Designing an antibody Fv against a bacterial GIY-YIG domain-containing protein

How does an antibody grip a surface that mixes opposite charges, exposed backbone and small nonpolar patches? That is the problem at this site on a bacterial GIY-YIG domain-containing protein. Polar groups need partners to replace the water they lose, while nonpolar ones need a close fit.

Target sequence: MEVTVYILRCADGSYYTGLTKQDIEARVWEHNAAIYDGYTRHRLPVELVFTETYDRILDAIVRERQIKGWSRVKKQALIAMNYEGLPELSKNRSKRSG

Starting Fv: VH: QVQLQESGAEVMKPGASVKISCKATGYTSNGNPTEWVKQRPGHGLEWIGEINLLSGKTYYNEKFKGKATFTADTSSNTAYMQLSSLTSEDSAVYYCARGDGDDTYWGQGTTLTVSS VL: DIELTQSPATLSVTPGDSVSLSCRASQSVDKDLHWYQQKSHESPRLLIKYATTRVSGIPSRFSGSGSGTDFTLSINSVETEDFGMYFCQQIGDDPLTFGGGTKLEIK

Co-folded model of the target and the binder:
Amino acid sequence: MEVTVYILRCADGSYYTGLTKQDIEARVWEHNAAIYDGYTRHRLPVELVFTETYDRILDAIVRERQIKGWSRVKKQALIAMNYEGLPELSKNRSKRSG
Amino acid sequence: QVQLQESGAEVMKPGASVKISCKATGYTSNGNPTEWVKQRPGHGLEWIGEINLLSGKTYYNEKFKGKATFTADTSSNTAYMQLSSLTSEDSAVYYCARGDGDDTYWGQGTTLTVSS
Amino acid sequence: DIELTQSPATLSVTPGDSVSLSCRASQSVDKDLHWYQQKSHESPRLLIKYATTRVSGIPSRFSGSGSGTDFTLSINSVETEDFGMYFCQQIGDDPLTFGGGTKLEIK
Repeated sequence: MEVTVYILRCADGSYYTGLTKQDIEARVWEHNAAIYDGYTRHRLPVELVFTETYDRILDAIVRERQIKGWSRVKKQALIAMNYEGLPELSKNRSKRSG
Repeated sequence: QVQLQESGAEVMKPGASVKISCKATGYTSNGNPTEWVKQRPGHGLEWIGEINLLSGKTYYNEKFKGKATFTADTSSNTAYMQLSSLTSEDSAVYYCARGDGDDTYWGQGTTLTVSS
Repeated sequence: DIELTQSPATLSVTPGDSVSLSCRASQSVDKDLHWYQQKSHESPRLLIKYATTRVSGIPSRFSGSGSGTDFTLSINSVETEDFGMYFCQQIGDDPLTFGGGTKLEIK
């Protein structure tokens, strides 16, 4: 079973950390489609900026909680190290921002 | 750039229904909802609700449930708001608005007059 | 519903004056507050998003501050094109709500 821990950059510049068993591209689409009436709904659009995959859900949960507790600087450092590994939809070359 | 064009002014009788359109042109941000706002003199601005054109997902101000119904045509990038059972309280200017991640664009407004 | 109270209702000033417009929320909305300008016979225009972030193209004389329940829009050295209505909007909780507005007019 594959579990993805991810970080989204929100429209207000804040970061959202989550995890998912579904395809990460589908998960990001659901955030931007306002399927979730939560944190990101009022901070759209969101951009995928980090992923890590795990075989065991417990390892993913531990990691996700760890990242949520990090300072902004630590999150930014993690994002910078993992930029080249992001899915195509996550790259910040979107035409919709101009 | 994004521009929002609303349908033209309407004069309606009480009890009728009206459908207002909001067509977006230019670059499209698929993650930004189309918001609907009512403006009457002396009542300020009231949020009616929103529709996400990616999913058709809607959120309504409870005050307007049963009055307003949102739909969208994603192929034409057009959102619609239907107002039912019109009364004089529905006479107002109706705006649609939609962001692109940096700015928010507003339609020109649709003036609705409900009179007998 | 979250109520937004704007004060003053009307602000009469001479071009070149600096002004502050107040928006107070009935409960915390964190930084989930936007400021709009609406000139006569025009649609609203977004000035400040998320309490403090100026939208691209908005003159630097406009600035926003505050969080929680107390918010301020400041206009440093008012220009003639700045006269009109100013509204705050909270986006922290449904239904989204607007303040009653402050009219900025020439003295």

All structures and binding effects described here come from a model that predicts structure, and none from an experiment. Numbering is sequential along each chain. Binder residues are marked VH or VL, and unmarked residues belong to the target.

In the starting design, our first lead, VH Glu50 and VL Asp94 form salt bridges with Arg41, and VL Asp32 forms one with Arg43. VH CDR2 lies against the helix carrying Trp29, Asn32 and Ala33.

Trial 1. VH S29F+G101F with VL I91H ranks lower than the start. Originally VH Ser29 has no steady contact, VH Gly101 grazes Pro45, and the backbone of VL Ile91 hydrogen-bonds to His42. The model cannot place the variant reliably, so the cost cannot be traced to any one of the larger side chains.

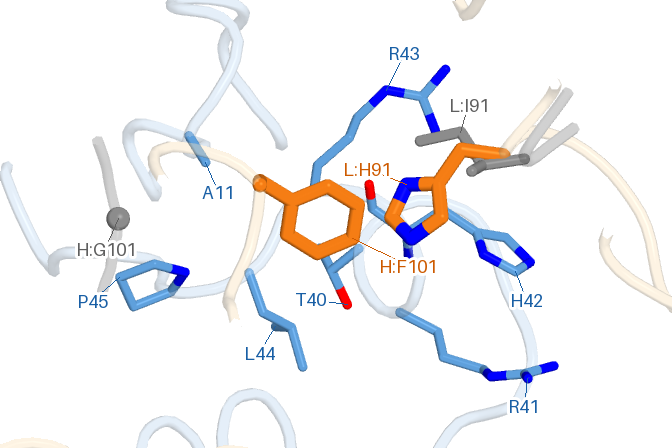
VH G101F and VL I91H overlaid on the earlier pose near His42 and Pro45, with old side chains gray, new ones orange and target residues blue. Here and below, any dashes link polar atoms that lie close in one sampled model; the text follows the consensus of the predictions, so the two can differ.

Trial 2. VH S29Y+S55L with VL Y50W is a far poorer predicted binder. In the current lead, VH Ser55 hydrogen-bonds to the Ala33 backbone, while VL Tyr50 rests on Asp12 and bonds to the His42 backbone. Both lose their hydroxyls, which may matter, but the variant has no dependable pose to check.

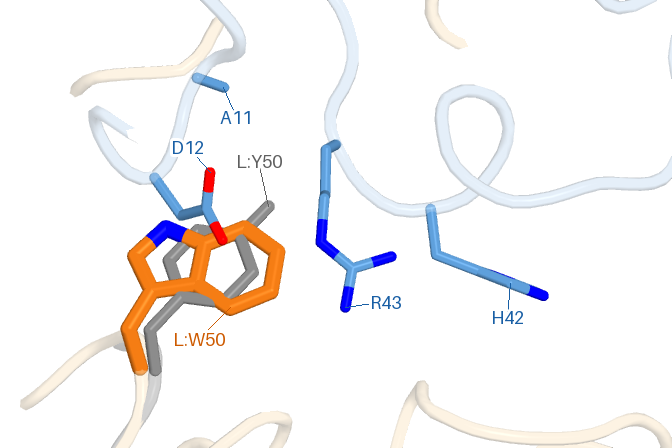
VL Y50W overlaid on the earlier pose beside Ala11, Asp12, His42 and Arg43.

Trial 3. The calculation strongly disfavors VH N32T+L54V with VL Y50D. Beforehand, VH Asn32 bonds to the Leu44 backbone and VH Leu54 covers Trp29, Asn32 and Ala33. The new arrangement is uncertain. Shorter side chains may fail to reach, and a carboxylate at VL 50 could repel Asp12.

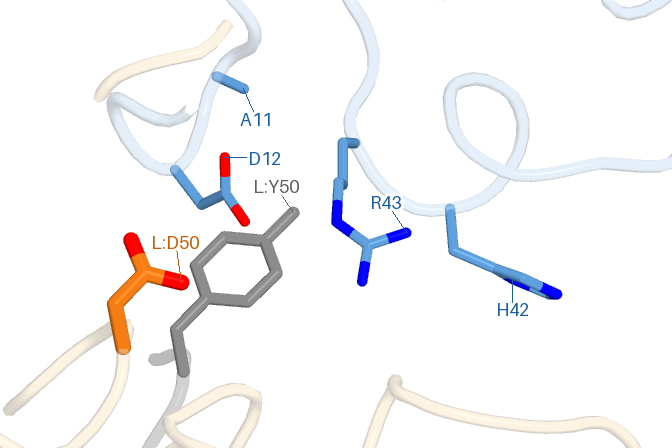
VL Y50D with Ala11, Asp12, His42 and Arg43.

Trial 4. VH S29G+S55Y+D100R is predicted to be very damaging. Of the replaced residues, only VH Ser55 has a steady contact, its bond to Ala33. No reliable complex emerges, but as in trial 2, a bulky residue may fit badly so close to the target backbone.

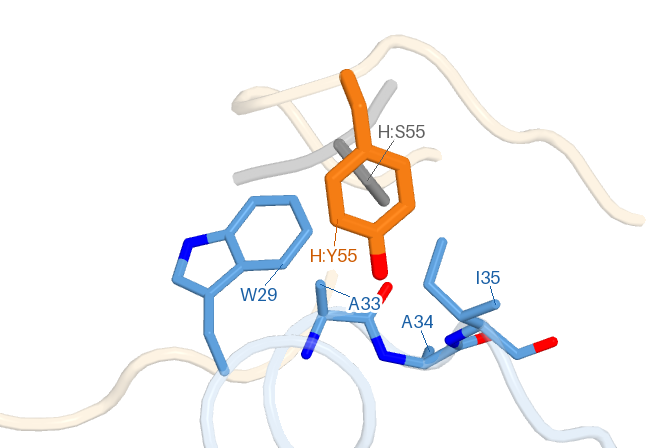
VH S55Y superimposed on the earlier pose near Trp29, Ala33, Ala34 and Ile35.

Trial 5. With VH Y59L+G101R and VL D94A, the Fv is less likely to bind, by the model. VH Tyr59 normally bonds to the Ala34 backbone and lies against Asp37 and Arg41, while VL Asp94 pairs with Arg41. Leucine and alanine lack those polar groups, a plausible cost, although the resulting pose is unresolved.

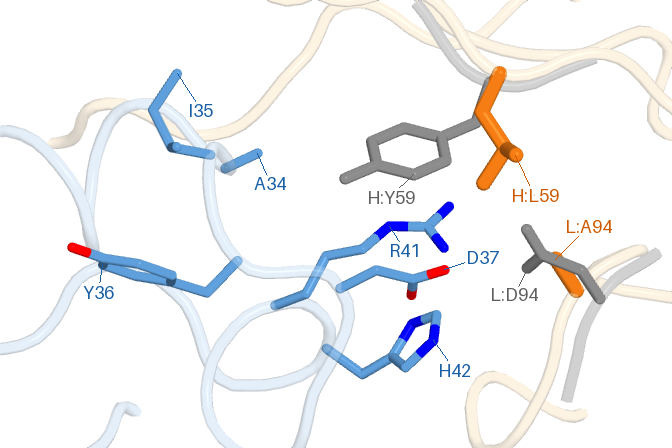
VH Y59L and VL D94A overlaid on the earlier pose around Ala34, Asp37 and Arg41.

Trial 6. VH S29R+E50M+N52Q is a poorer predicted binder. It removes the VH Glu50 charge that pairs with Arg41 and lengthens VH Asn52, which bonds to the backbone of Asn32 and Ala33. Either change could hurt, but the variant's placement is too uncertain to tell.

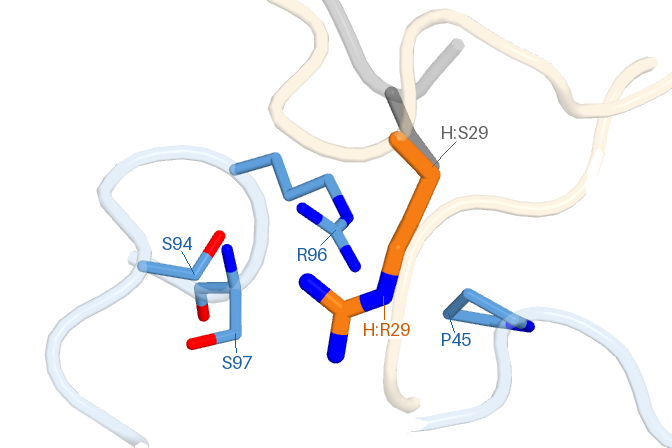
VH S29R superimposed on the earlier pose with Pro45, Ser94, Arg96 and Ser97.

Trial 7. VH S29D+G101N with VL Y50E ranks far lower. The main contacts at stake are those of VL Tyr50 with Asp12 and His42, and no trustworthy new ones can be read. Both acids tried at VL 50 accompany large losses, suggesting repulsion from Asp12, though neither is tested alone.

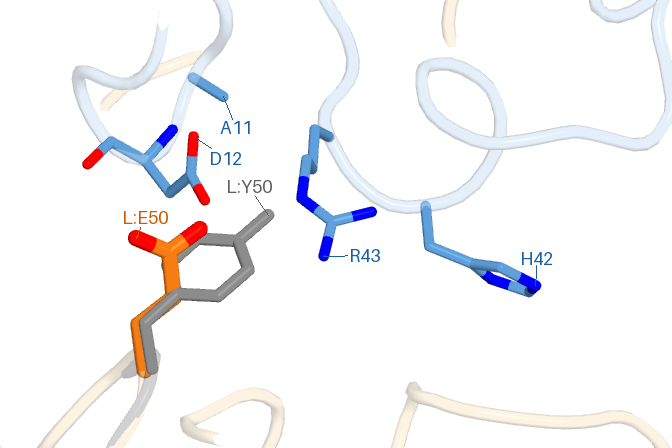
VL Y50E overlaid on the earlier pose near Asp12, His42 and Arg43.

Trial 8. VH P33T+G99K+G101F is predicted to be advantageous, and all three swaps enter the current lead. Where glycine only brushed Pro45, VH Phe101 packs against Ala11 and Pro45. VH Thr33 gains a faint touch on Leu44, and VH Lys99, like its predecessor, has no steady contact. Covering a nonpolar patch with a ring is a likely benefit. However, G101F also appears in trial 1, so its companions evidently matter.

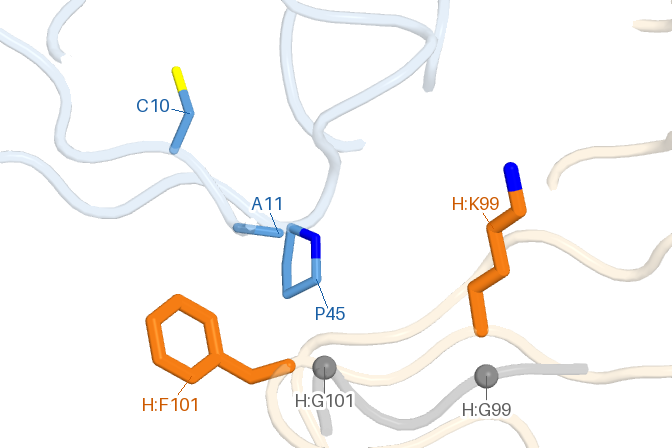
VH G99K+G101F with Cys10, Ala11 and Pro45.

Trial 9. VH G26M with VL Y50W ranks higher and is carried forward. VL Trp50 gives up tyrosine's bond to the His42 backbone but spreads across Ala11, Asp12 and Arg43. VH 26 has no steady contact before or after. Broader packing may repay the lost bond in this setting, whereas trial 2 placed the same tryptophan among different swaps.

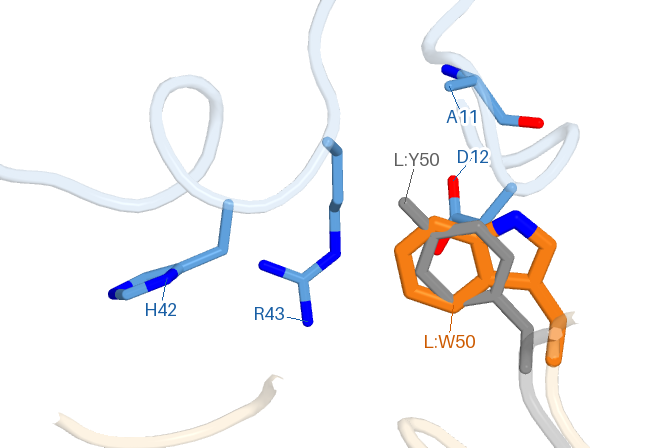
VL Y50W with Ala11, Asp12, His42 and Arg43.

Trial 10. VH S55R+F101M with VL L96Y is much less likely to bind, by the model. The swaps replace the serine bonded to Ala33, remove the ring on Ala11 and Pro45, and enlarge a residue that skims His42. Without a credible pose the cause stays open, but every larger residue tried at VH 55 has accompanied a large loss.

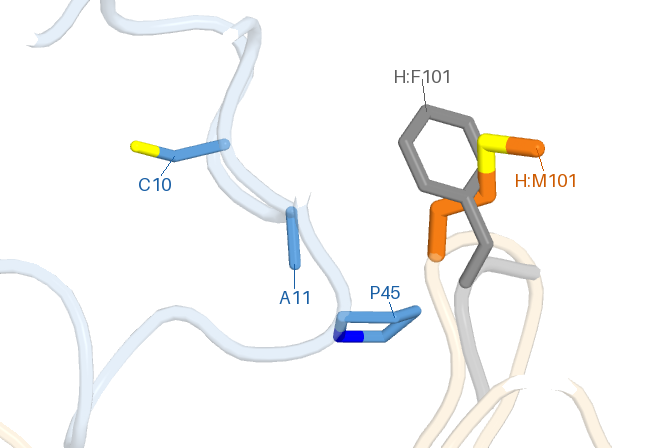
VH F101M superimposed on the earlier pose by Cys10, Ala11 and Pro45.

Trial 11. VH K57L with VL D30S+W50R is strongly disfavored by the calculation. VL Arg50 keeps the packing on Ala11 and Asp12 and bonds to the His42 backbone, but loses Arg43. VH Leu57 retains only a light touch on Ile35, where lysine also brushed Ala33 and Ala34, and VL 30 still has no steady contact. Elsewhere VL Leu96 settles onto His42 and VH Phe101 leaves Ala11. These mixed changes do not clearly explain so large a drop.

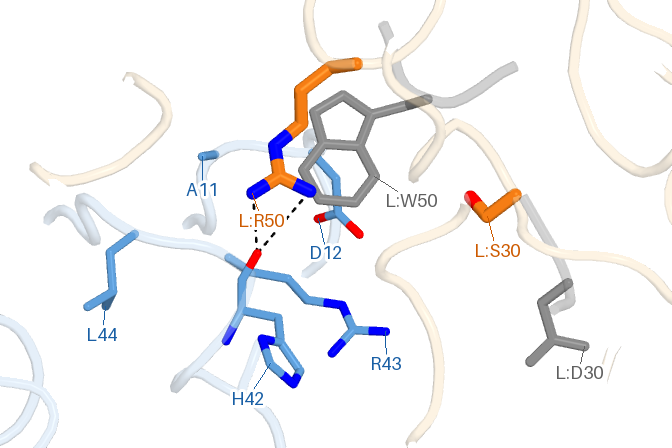
VL D30S+W50R with Ala11, Asp12, His42, Arg43 and Leu44.

Trial 12. VH M26G with VL W50R+G92H is a better predicted binder and becomes the current lead, restoring the original VH Gly26. VL Arg50 now lies against Asp12 and Ser14, despite the like charge of nearby Arg72. VL His92 grazes Arg43 as well as His42. Meanwhile VH Lys99 gains a bond to the His42 backbone, and VH Phe101 extends onto Cys10 and Glu47. Since W50R also occurs in trial 11, the gain may reflect a resettling of the wider interface.

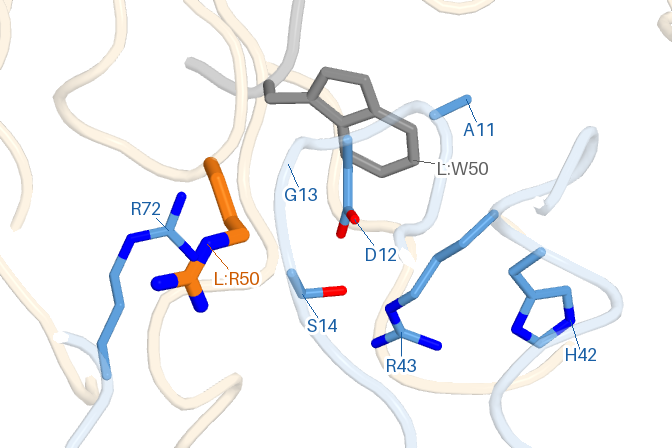
VL W50R among Asp12, Ser14, Arg43 and Arg72.

Trial 13. VH S29F+N30S is predicted to be tolerated, ranking about level with the current lead, which stays. VH 29 has no steady contact as either residue, and VH Ser30 only brushes Pro45 where asparagine packed against it. This edge of the interface seems to contribute little.

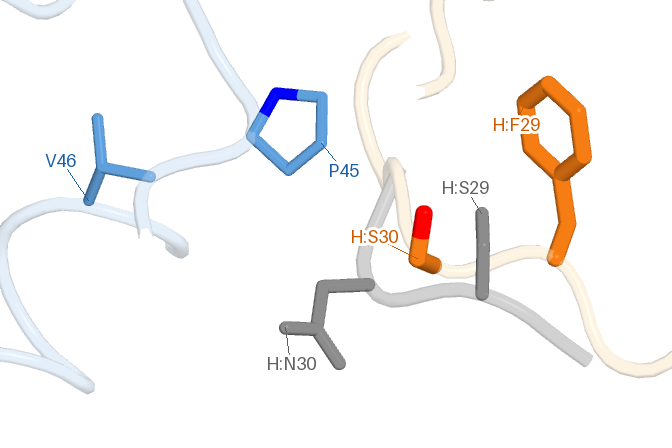
VH S29F+N30S with Pro45 and Val46.

Trial 14. VL H92Q+D93H+L96T leaves the ranking essentially unchanged and is not kept. VL 92 and VL 93 lose their faint contacts with His42, but VL Thr96 packs against it as leucine did, and VH Trp47 joins in. His42 remains covered, which may explain the tolerance.

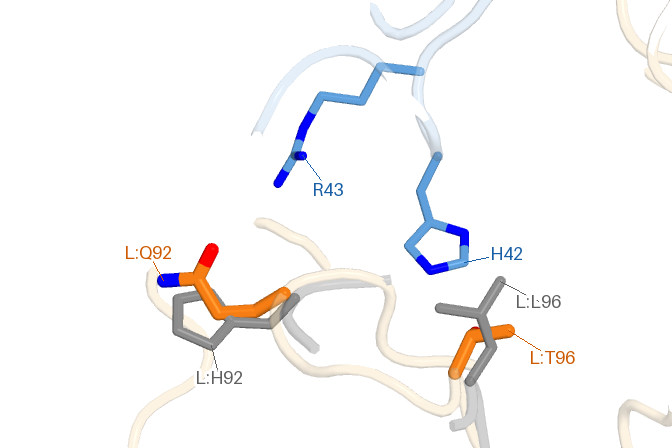
VL H92Q+L96T near His42 and Arg43, with the old binder overlaid on the new pose.

Trial 15. VH K99R+F101K with VL R50Y is predicted to be severely damaging. VH Phe101 spans Arg9, Cys10, Ala11, Pro45, Val46 and Glu47, whereas lysine scarcely reaches Pro45. VH Arg99 loses the backbone bond to His42, VL Lys49 lets go of Ala11 and Asp12, and VL Ile91 leaves Arg43. The restored VL Tyr50 packs against Ala11, Asp12 and Arg43 and bonds to the backbone of His42 and Leu44, yet apparently cannot offset those losses.

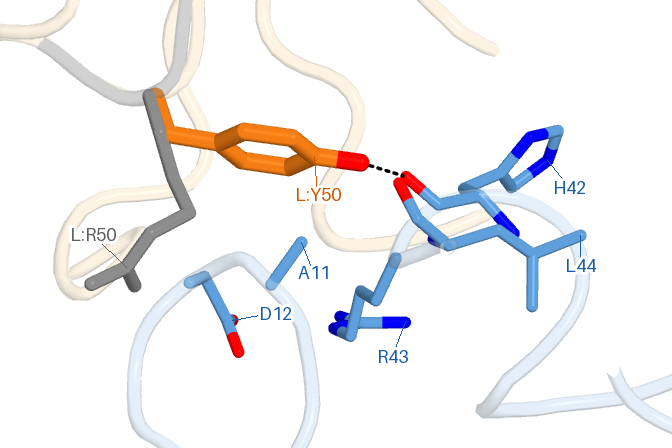
VL R50Y near Asp12, His42, Arg43 and Leu44, with the old binder overlaid on the new pose.

Trial 16. The model ranks VH N52F+L54V with VL D93E far lower. In the current lead, VH Asn52 bonds to the Asn32 backbone and sits against Ala33 and Ala34, VH Leu54 covers the helix, and VL Asp93 merely skims His42. The variant has no reliable placement, but losing the amide and shortening the leucine are the likelier causes.

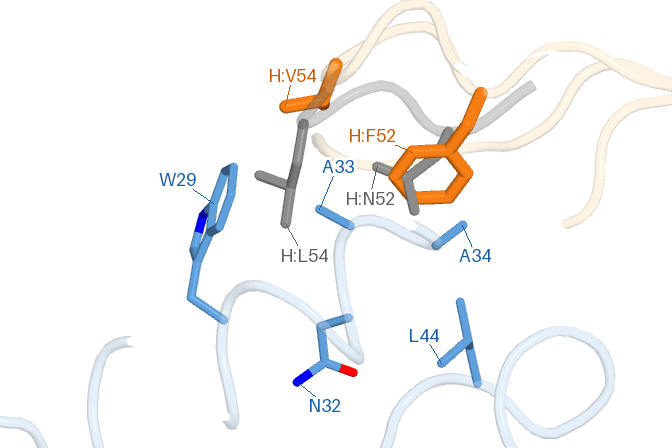
VH N52F+L54V with Trp29, Asn32, Ala33 and Ala34.

Trial 17. VH N30M+N52M+L54S makes a far poorer predicted binder. It alters the contact with Pro45 and again replaces the asparagine and leucine on the helix, leaving the pose undetermined. VH 30 accepted a change in trial 13, so suspicion falls mainly on the other two: methionine cannot donate the hydrogen bond, and serine offers Trp29 little nonpolar surface.

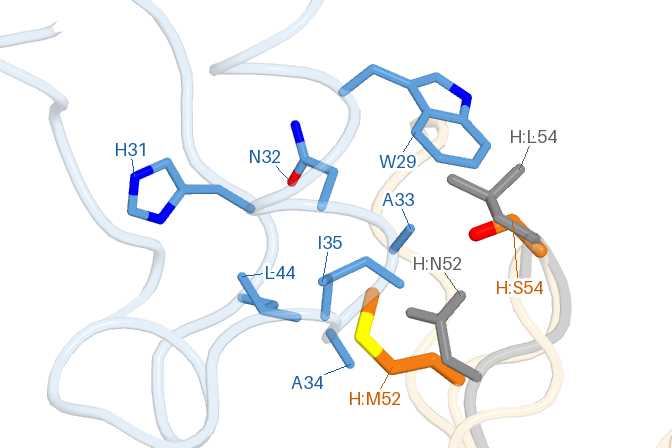
VH N52M+L54S superimposed on the earlier pose near Trp29, Asn32, Ala33 and Ala34.

The best design overall comes from trial 12 and differs from the start by VH P33T+G99K+G101F and VL Y50R+G92H. It ranks far higher than the starting Fv, and its interface is predicted with confidence.

Final Fv: VH: QVQLQESGAEVMKPGASVKISCKATGYTSNGNTTEWVKQRPGHGLEWIGEINLLSGKTYYNEKFKGKATFTADTSSNTAYMQLSSLTSEDSAVYYCARKDFDDTYWGQGTTLTVSS VL: DIELTQSPATLSVTPGDSVSLSCRASQSVDKDLHWYQQKSHESPRLLIKRATTRVSGIPSRFSGSGSGTDFTLSINSVETEDFGMYFCQQIHDDPLTFGGGTKLEIK

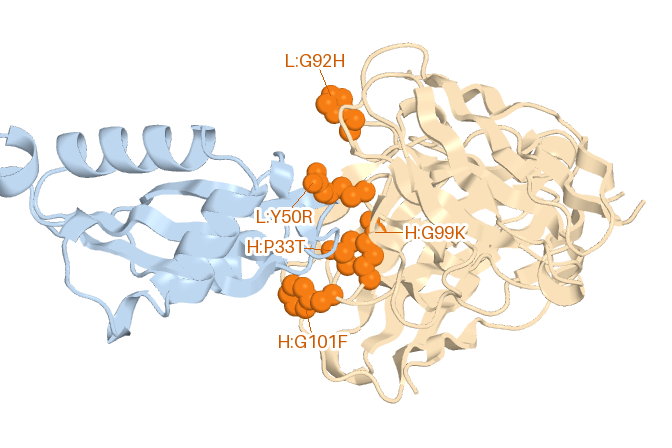
The whole final complex, with the target pale blue, the binder pale orange and side chains that differ from the start as orange spheres.

What, then, does this target want? The predictions favor a phenylalanine ring at VH 101, over the patch around Ala11 and Pro45, together with lysine at VH 99 reaching the His42 backbone. Along the helix and the loop after it, they favor the original set: a short amide at VH 52, leucine at VH 54, a small hydroxyl at VH 55 and tyrosine at VH 59. The acids at VH 50 and VL 94 stay paired with Arg41, and the acid at VL 32 with Arg43.

Near Asp12, where VL Lys49 also makes contact, the predictions favor a large side chain at VL 50, with tryptophan or arginine succeeding only in some combinations. VH 29 and 30 and VL 92, 93 and 96 allow some variation. The calculations argue against acids at VL 50, bulk at VH 55, shorter residues at VH 54, replacement of VH Asn52, flexible chains in place of VH Phe101, and removal of the partners of Arg41. Because every trial combines swaps, each of these preferences remains an inference.